Engineer: The target is an antibiotic biosynthesis monooxygenase from the Terrabacteria group, with this sequence: MTTMFVRHKVNDYGQWKRAYDEVASVRKAKGVTAASVHRDAKDPNTIIITHQFQNLDAAMAFANSEDLKSAMMKAGVSGPPEFWFSEDIERTPY

The starting nanobody, numbered sequentially rather than by an antibody scheme, is: QVQLVETGGGLVQPGGSLKLSCAASGSTSGLTGMGWYRQAPGKQRELVATMWGDLPIYSEDSVKGRFTISRDNAKNTVYLQMNSLKPEDTAVYYCNAVVIRYRQTNYWGQGTQVTVSS

The predicted pose of the binder on its target:
């Protein structure tokens, strides 16, 4: 399993979240199997997202997709996004 | 590896115009973002404008209405049309390319000097 981390700024969290929620089916169709959404603790308009995929190739294809680029524009992403790709090793509930 | 070559810098009077160009070559698979940063003497490098795909996703407030970013994706080339130039626009302008392939990698050009002076 692969987790893709994305960080970007948005103009308005409410606008972004509404647009993000509207395209959930596109994320699923593109191979996202789980997601989390986080706001930076000091800047509430900096958003950190995780998307889980079956593998690294699926995550890379999503990151480069026209669907993602269009969604970021519609959602009011307001700066260059940053991406990290990781292999999932462990998740521990306590 | 991506190589970036900037052209179009120079000396211009206040109110003048310049068009910067930057072509990316080499291993450009996954090339997703292209943009322009600038660094004035004694200041940190700052983002001026950037495109993600063919969408202009950012431009700095001080250049809005004066600078226009555009991109030719078939040529992997980004442009910055700079109009109504002011002395405070004097800087080295750096081309940036963002490649997403198993990781995000940023590539930088060598920079081109823009000097706005009477």
């Amino acid at each position: 399993m692969t987790t893709m981390f994305v960080r970007h700024k948005v103009n308005d969290y409410g606008q972004w979240k509404r647009a993000y929620d509207e395209v959930a089916s596109v994320r699923k169709a593109k191979g996202v199997t789980a997601a989390s959404v986080h706001r930076d603790a000091k800047d509430p308009n900096t958003i950190i997202i995780t998307h889980q995929f079956q593998n690294l190739d699926a995550a890379m294809a999503f990151a480069n997709s026209e669907d993602l680029k269009s969604a970021m524009m519609k959602a009011g992403v307001s700066g260059p996004p940053e991406f990290w790709f990781s292999e999932d090793i462990e998740r521990t509930p306590y | 590896q991506v190589q970036l070559v900037e052209t179009g810098g120079g000396l211009v009077q206040p109110g003048g115009s310049l068009k910067l160009s930057c072509a990316a070559s080499g291993s450009t698979s996954g090339l997703t973002g292209m943009g322009w940063y600038r660094q004035a003497p004694g200041k940190q490098r700052e983002l001026v404008a950037t495109m993600w795909g063919d969408l202009p996703i950012y431009s700095e407030d001080s250049v809005k209405g004066r600078f226009t970013i555009s991109r030719d994706n078939a040529k992997n080339t980004v442009y910055l049309q700079m109009n109504s130039l002011k002395p405070e626009d004097t800087a080295v302008y750096y081309c940036n390319a963002v490649v997403i392939r198993y990781r995000q990698t940023n590539y930088w050009g060598q920079g081109t000097q823009v000097t706005v002076s009477s």

Analyst: All structures and outcomes here come from computational prediction, not from measurement.

Engineer: What does I100P do in the binder's CDR3?

Analyst: It is predicted to be very harmful. Ile100 rests against the target's Asn64, Phe83 and Phe85, and its backbone hydrogen-bonds to Asn64. With proline, no reliable binding arrangement emerges. Proline lacks a backbone NH and restricts the loop's shape, either of which could spoil the fit.

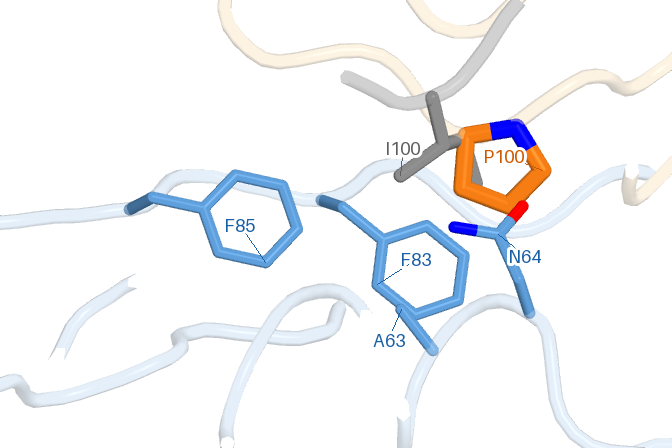
I100P beside target Ala63, Asn64, Phe83 and Phe85, with the old side chain gray, the new one orange and the target's residues blue. Only one of the repeated predictions is pictured each time, with dashes for its possible hydrogen bonds; the text counts only contacts that most of the models share.

Engineer: What about R101G and R103N together, in the same loop?

Analyst: The mutant ranks far worse than the reference, our best design so far. Arg101 only grazes the target's Met60, and Arg103 its Phe85, yet without them the binder has no dependable placement. Such light contacts don't explain the loss, and neither mutation can be blamed individually.

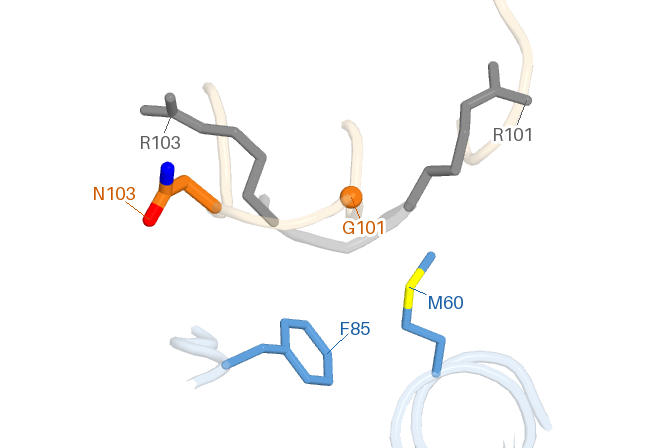
R101G and R103N with target Met60 and Phe85.

Engineer: And R103L on its own?

Analyst: That is computed to be strongly unfavorable, and the modelled complex is again uncertain. Leucine might seem a natural neighbor for the target's Phe85, so the arginine probably contributes something beyond its faint contact there, perhaps through charge or loop shape.

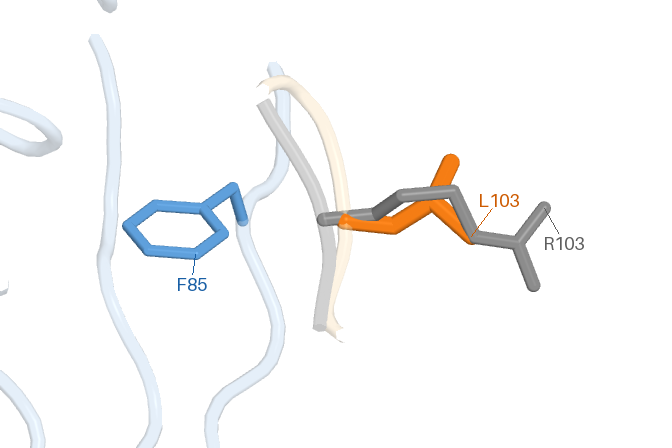
R103L near target Phe85.

Engineer: How does Y102G fare, between those arginines?

Analyst: It is predicted to be harmless, ranking about level with the reference, which stays. Tyr102 lies against the target's helical Leu56 and Met60 and hydrogen-bonds to Asp57. Glycine loses that bond and only brushes target Leu56, Met60 and Phe85. The tyrosine's contacts look useful but appear dispensable.

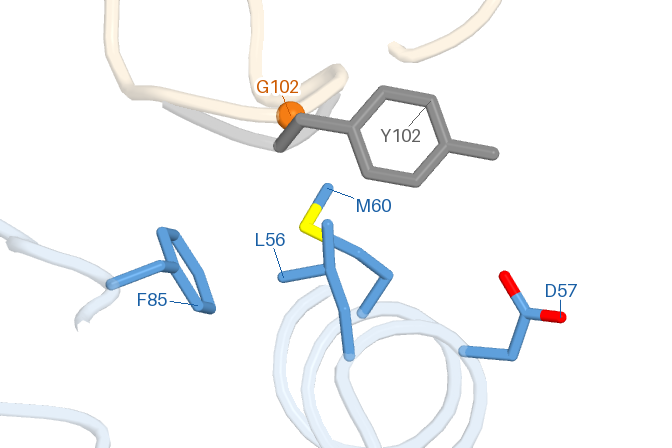
Y102G with target Leu56, Asp57, Met60 and Phe85.

Engineer: What happens with T32L in CDR1?

Analyst: It ranks worse. The binder's Thr32 hydrogen-bonds to the target's Asn64, while the leucine mutant cannot be positioned with confidence. Leucine is larger and has no hydroxyl, so I infer that a small polar side chain suits this spot better.

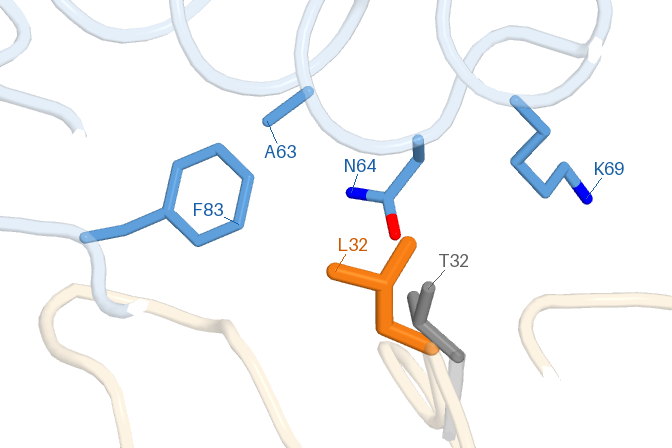
T32L among target Ala63, Asn64, Lys69 and Phe83.

Engineer: And G53S in CDR2?

Analyst: The ranking is essentially unchanged, so the reference stays. Serine settles against the target's Lys69, which glycine hardly reaches. Meanwhile, binder Ile57 trades target Val77 for Pro80, and binder Tyr58 loses target Gly79. The gains and losses may simply cancel.

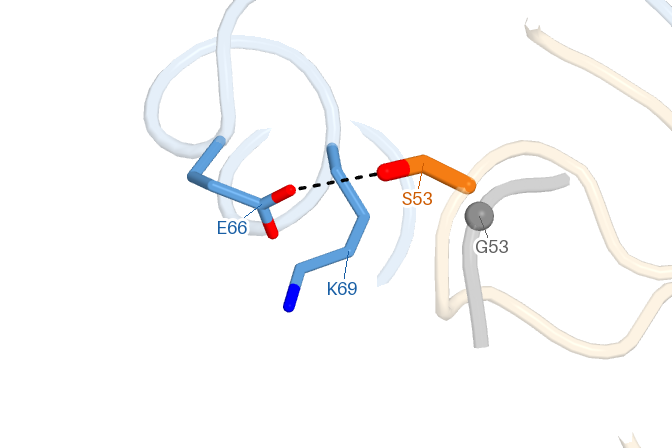
G53S near target Glu66 and Lys69.

Engineer: Back in CDR3, what does I100L do?

Analyst: It is predicted to be helpful, and this mutant becomes the reference. Leucine keeps isoleucine's contact with the target's Phe83, but those with Asn64 and Phe85, including the backbone hydrogen bond, drop out of this model. The contacts therefore don't explain the gain. Possibly leucine, which branches farther from the backbone, offers the same hydrophobic bulk in a more comfortable shape.

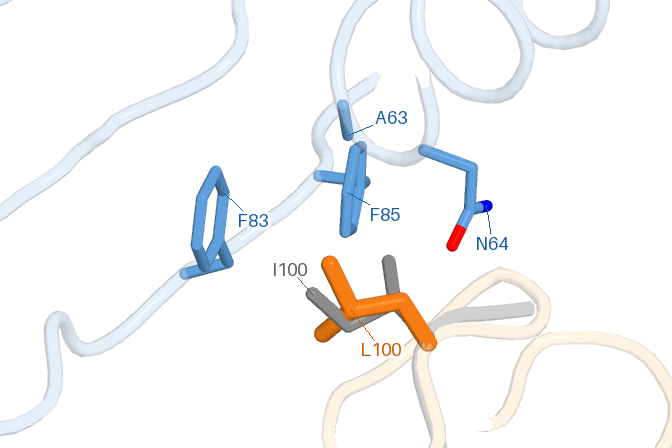
I100L with target Ala63, Asn64, Phe83 and Phe85.

Engineer: With Leu100 in place, how do R103L and Q104H do together?

Analyst: They are computed to be highly unfavorable. In the reference, Arg103 skims the target's Phe85, while Gln104 lies against Glu82 and hydrogen-bonds to the backbone of Phe83, on a target strand. The mutant has no trustworthy bound structure. R103L was already very harmful alone, so this says little about histidine.

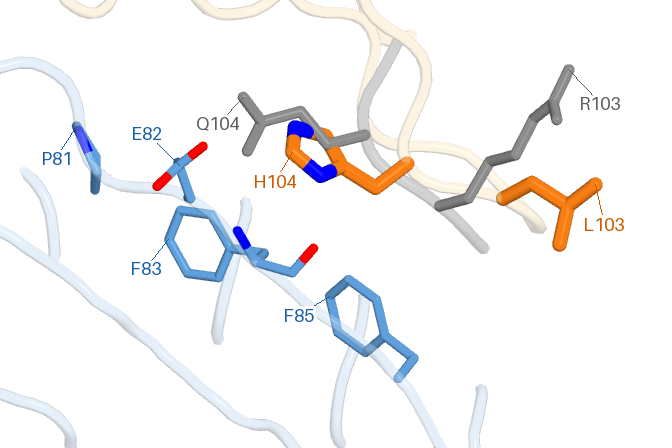
R103L and Q104H with target Pro81, Glu82, Phe83 and Phe85.

Engineer: What about Y102I, also in CDR3?

Analyst: This mutant ranks worse. Isoleucine gives up tyrosine's hydrogen bond to target Asp57 and makes only glancing contact with target Leu56, Met60 and Phe85. Glycine lost the same interactions without penalty, so that is an incomplete explanation. Isoleucine's branching next to the backbone may suit the loop poorly.

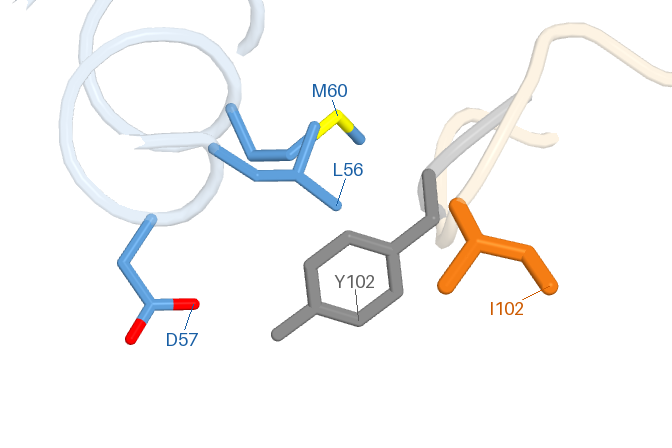
Y102I with target Leu56, Asp57 and Met60.

Engineer: How about L55F with P56L, in CDR2?

Analyst: The pair ranks far better and is carried forward in the new reference. Binder Leu55 sits against Lys69 and Met73 on a target helix, and phenylalanine keeps both while adding Ser70. Binder Pro56 has no consistent contact, whereas its replacement lightly touches target Met73, which binder Ile57 now also meets.

A flat ring can cover methionine and the nonpolar stem of lysine well, and removing proline may free the loop. Since the mutations come together, neither gets sole credit.

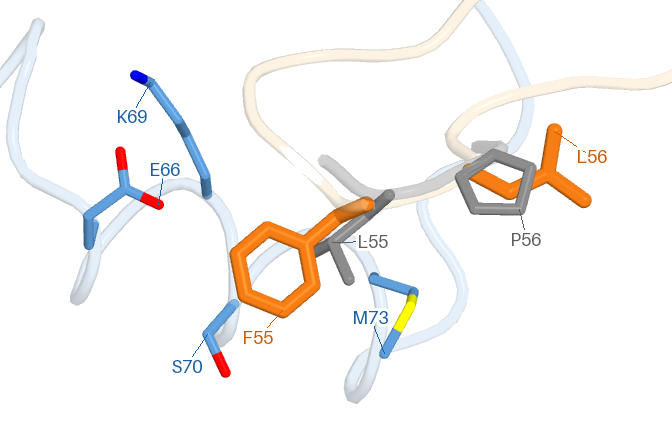
L55F and P56L with target Glu66, Lys69, Ser70 and Met73.

Engineer: From there, what do F55I and Y58F do in that loop?

Analyst: Together they are predicted to be harmful. Ile55 keeps the target's Lys69 and Met73 but loses Ser70. Tyr58 lies along target Ser78 and Gly79, and Phe58 retains only Gly79 here. Binder Ile57 moves from target Met73 to Met72 and Gly79, and binder Thr32 loses its contact with target Lys69.

Binder Asp54 also leaves the like-charged target Glu66, but any relief is evidently not enough. This mutant alone cannot show which mutation is responsible.

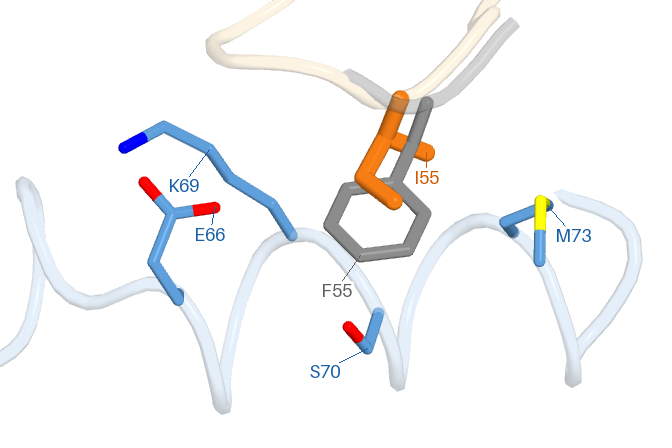
F55I with target Glu66, Lys69, Ser70 and Met73.

Engineer: What is the outcome of L100P in CDR3?

Analyst: It ranks far worse. In the current reference, Leu100 nestles against the target's Ala63 and Phe83, and the backbone hydrogen bond to Asn64 is present. Proline again leaves the binding arrangement unresolved. Both isoleucine and leucine work here, which suggests a need for a hydrophobic residue with an ordinary backbone.

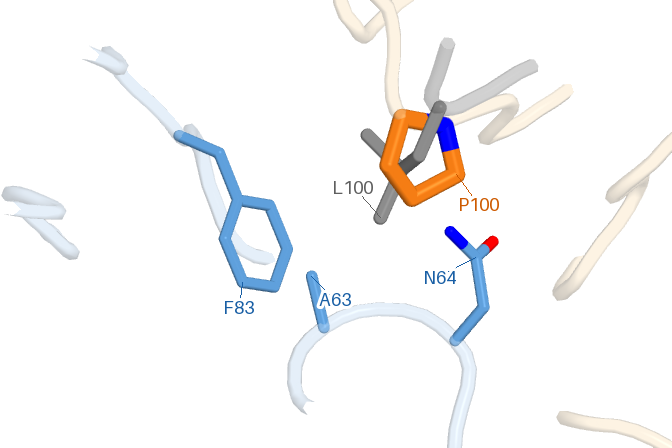
L100P with target Ala63, Asn64 and Phe83.

Engineer: And F55W in CDR2?

Analyst: It is computed to be strongly unfavorable. Tryptophan keeps the target's Lys69 and Met73 but exchanges Ser70 for Met72, and the binder shifts on the target. Binder Thr50 and Trp52 gain target Pro80, binder Leu100 gains Phe85, and binder Asp54 moves away from Glu66. However, binder Thr32 loses both its hydrogen bond to target Asn64 and its contact with Lys69. The double ring seems too bulky to fit without displacing the rest.

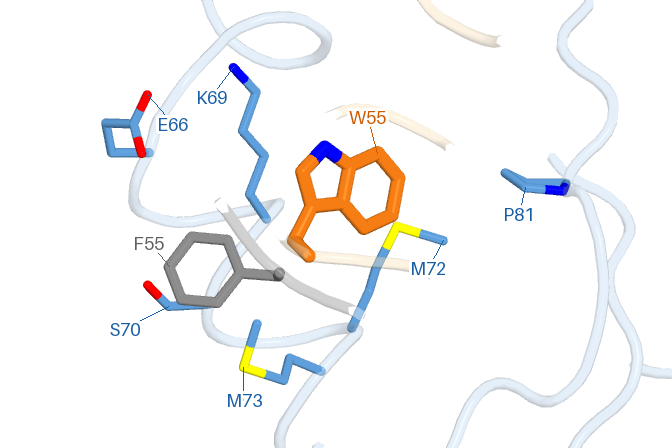
F55W with target Glu66, Lys69, Ser70, Met72, Met73 and Pro81.

Engineer: What does G30S do in CDR1?

Analyst: It is predicted to be harmless, with no real gain, so glycine stays. Either residue only just reaches the target's Asn64. Binder Thr32 stops leaning on target Lys69, at no evident cost. Position 30 appears to be peripheral.

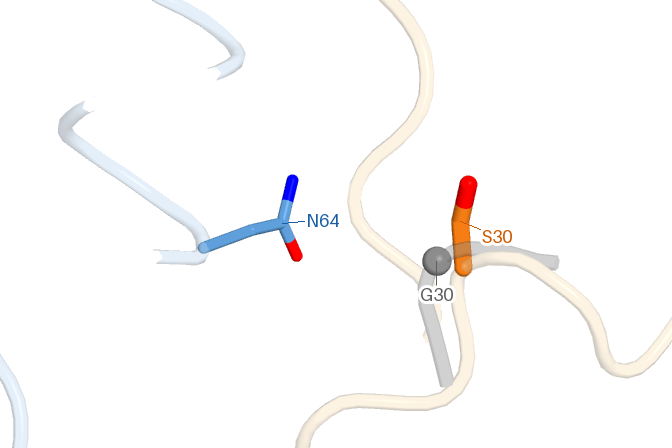
G30S near target Asn64.

Engineer: How does Y102R fare in CDR3?

Analyst: It ranks about the same, and the reference is unchanged. Arginine keeps tyrosine's contact with target Leu56 but loses Met60 and the hydrogen bond to Asp57. Despite the opposite charges, no salt bridge to Asp57 appears. As with glycine, the tyrosine's particular contacts seem to matter little.

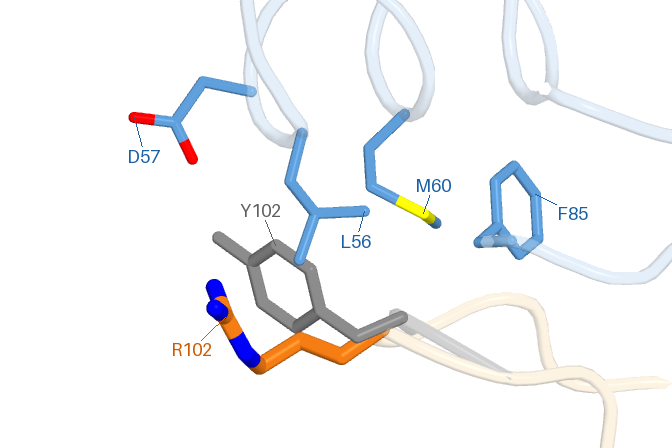
Y102R with target Leu56, Asp57, Met60 and Phe85.

Engineer: What about Y58F by itself, in CDR2?

Analyst: It is computed to be favorable and becomes the reference. Tyrosine meets the target's Ser78 and Gly79, while phenylalanine spreads along that loop from Val77 through Pro81. Without the hydroxyl, the ring may settle more easily onto this largely nonpolar surface.

Binder Thr50 and Trp52 gain target Pro80, and binder Ile57 loses Met73. Binder Thr32 now hydrogen-bonds to target Lys69, replacing its nonpolar contact there and its bond to Asn64. The result also points to F55I as the problem in the earlier pairing, alone or in combination.

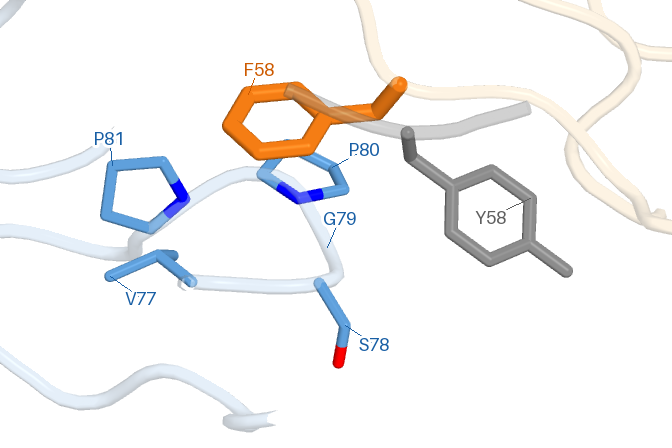
Y58F along target Val77, Ser78, Gly79, Pro80 and Pro81.

Engineer: Which design is best overall?

Analyst: The one carrying L55F, P56L, Y58F and I100L. It ranks far better than the start, and its interface is predicted with confidence, although real binding is unknown. Its sequence is: QVQLVETGGGLVQPGGSLKLSCAASGSTSGLTGMGWYRQAPGKQRELVATMWGDFLIFSEDSVKGRFTISRDNAKNTVYLQMNSLKPEDTAVYYCNAVVLRYRQTNYWGQGTQVTVSS

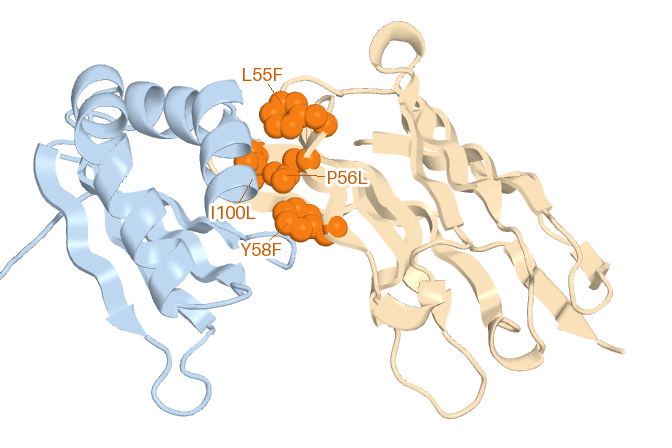
The whole final complex, with the target pale blue, the binder pale orange and side chains that differ from the start as orange spheres.

Engineer: So what does this target want from a binder?

Analyst: The predictions favor hydrophobic, often aromatic, coverage from CDR2. Binder Phe55 and Leu56 cover the target helix around Lys69 and Met73, and binder Phe58 lines the target's Val77 to Pro81 loop. Binder Trp52 spans target Lys69, Pro80, Pro81 and Phe83, while binder Leu47 and Thr50 meet Pro80, though those three are never varied.

In CDR3, they favor leucine at 100, against target Ala63 and Phe83 with its backbone bonded to Asn64, and keeping Arg103, for reasons its contacts don't reveal. Binder Gln104 hydrogen-bonds to the target strand, but neither it nor Arg101 is tested alone. In CDR1, small polar Thr32 is preferred to leucine. There is latitude for serine at binder positions 30 and 53, and for glycine or arginine at 102.

The predictions argue most strongly against proline at binder position 100, losing Arg103, and tryptophan at 55. Isoleucine is also best avoided at 102 and probably at 55, since hydrophobic side chains seem to help only where their shape fits.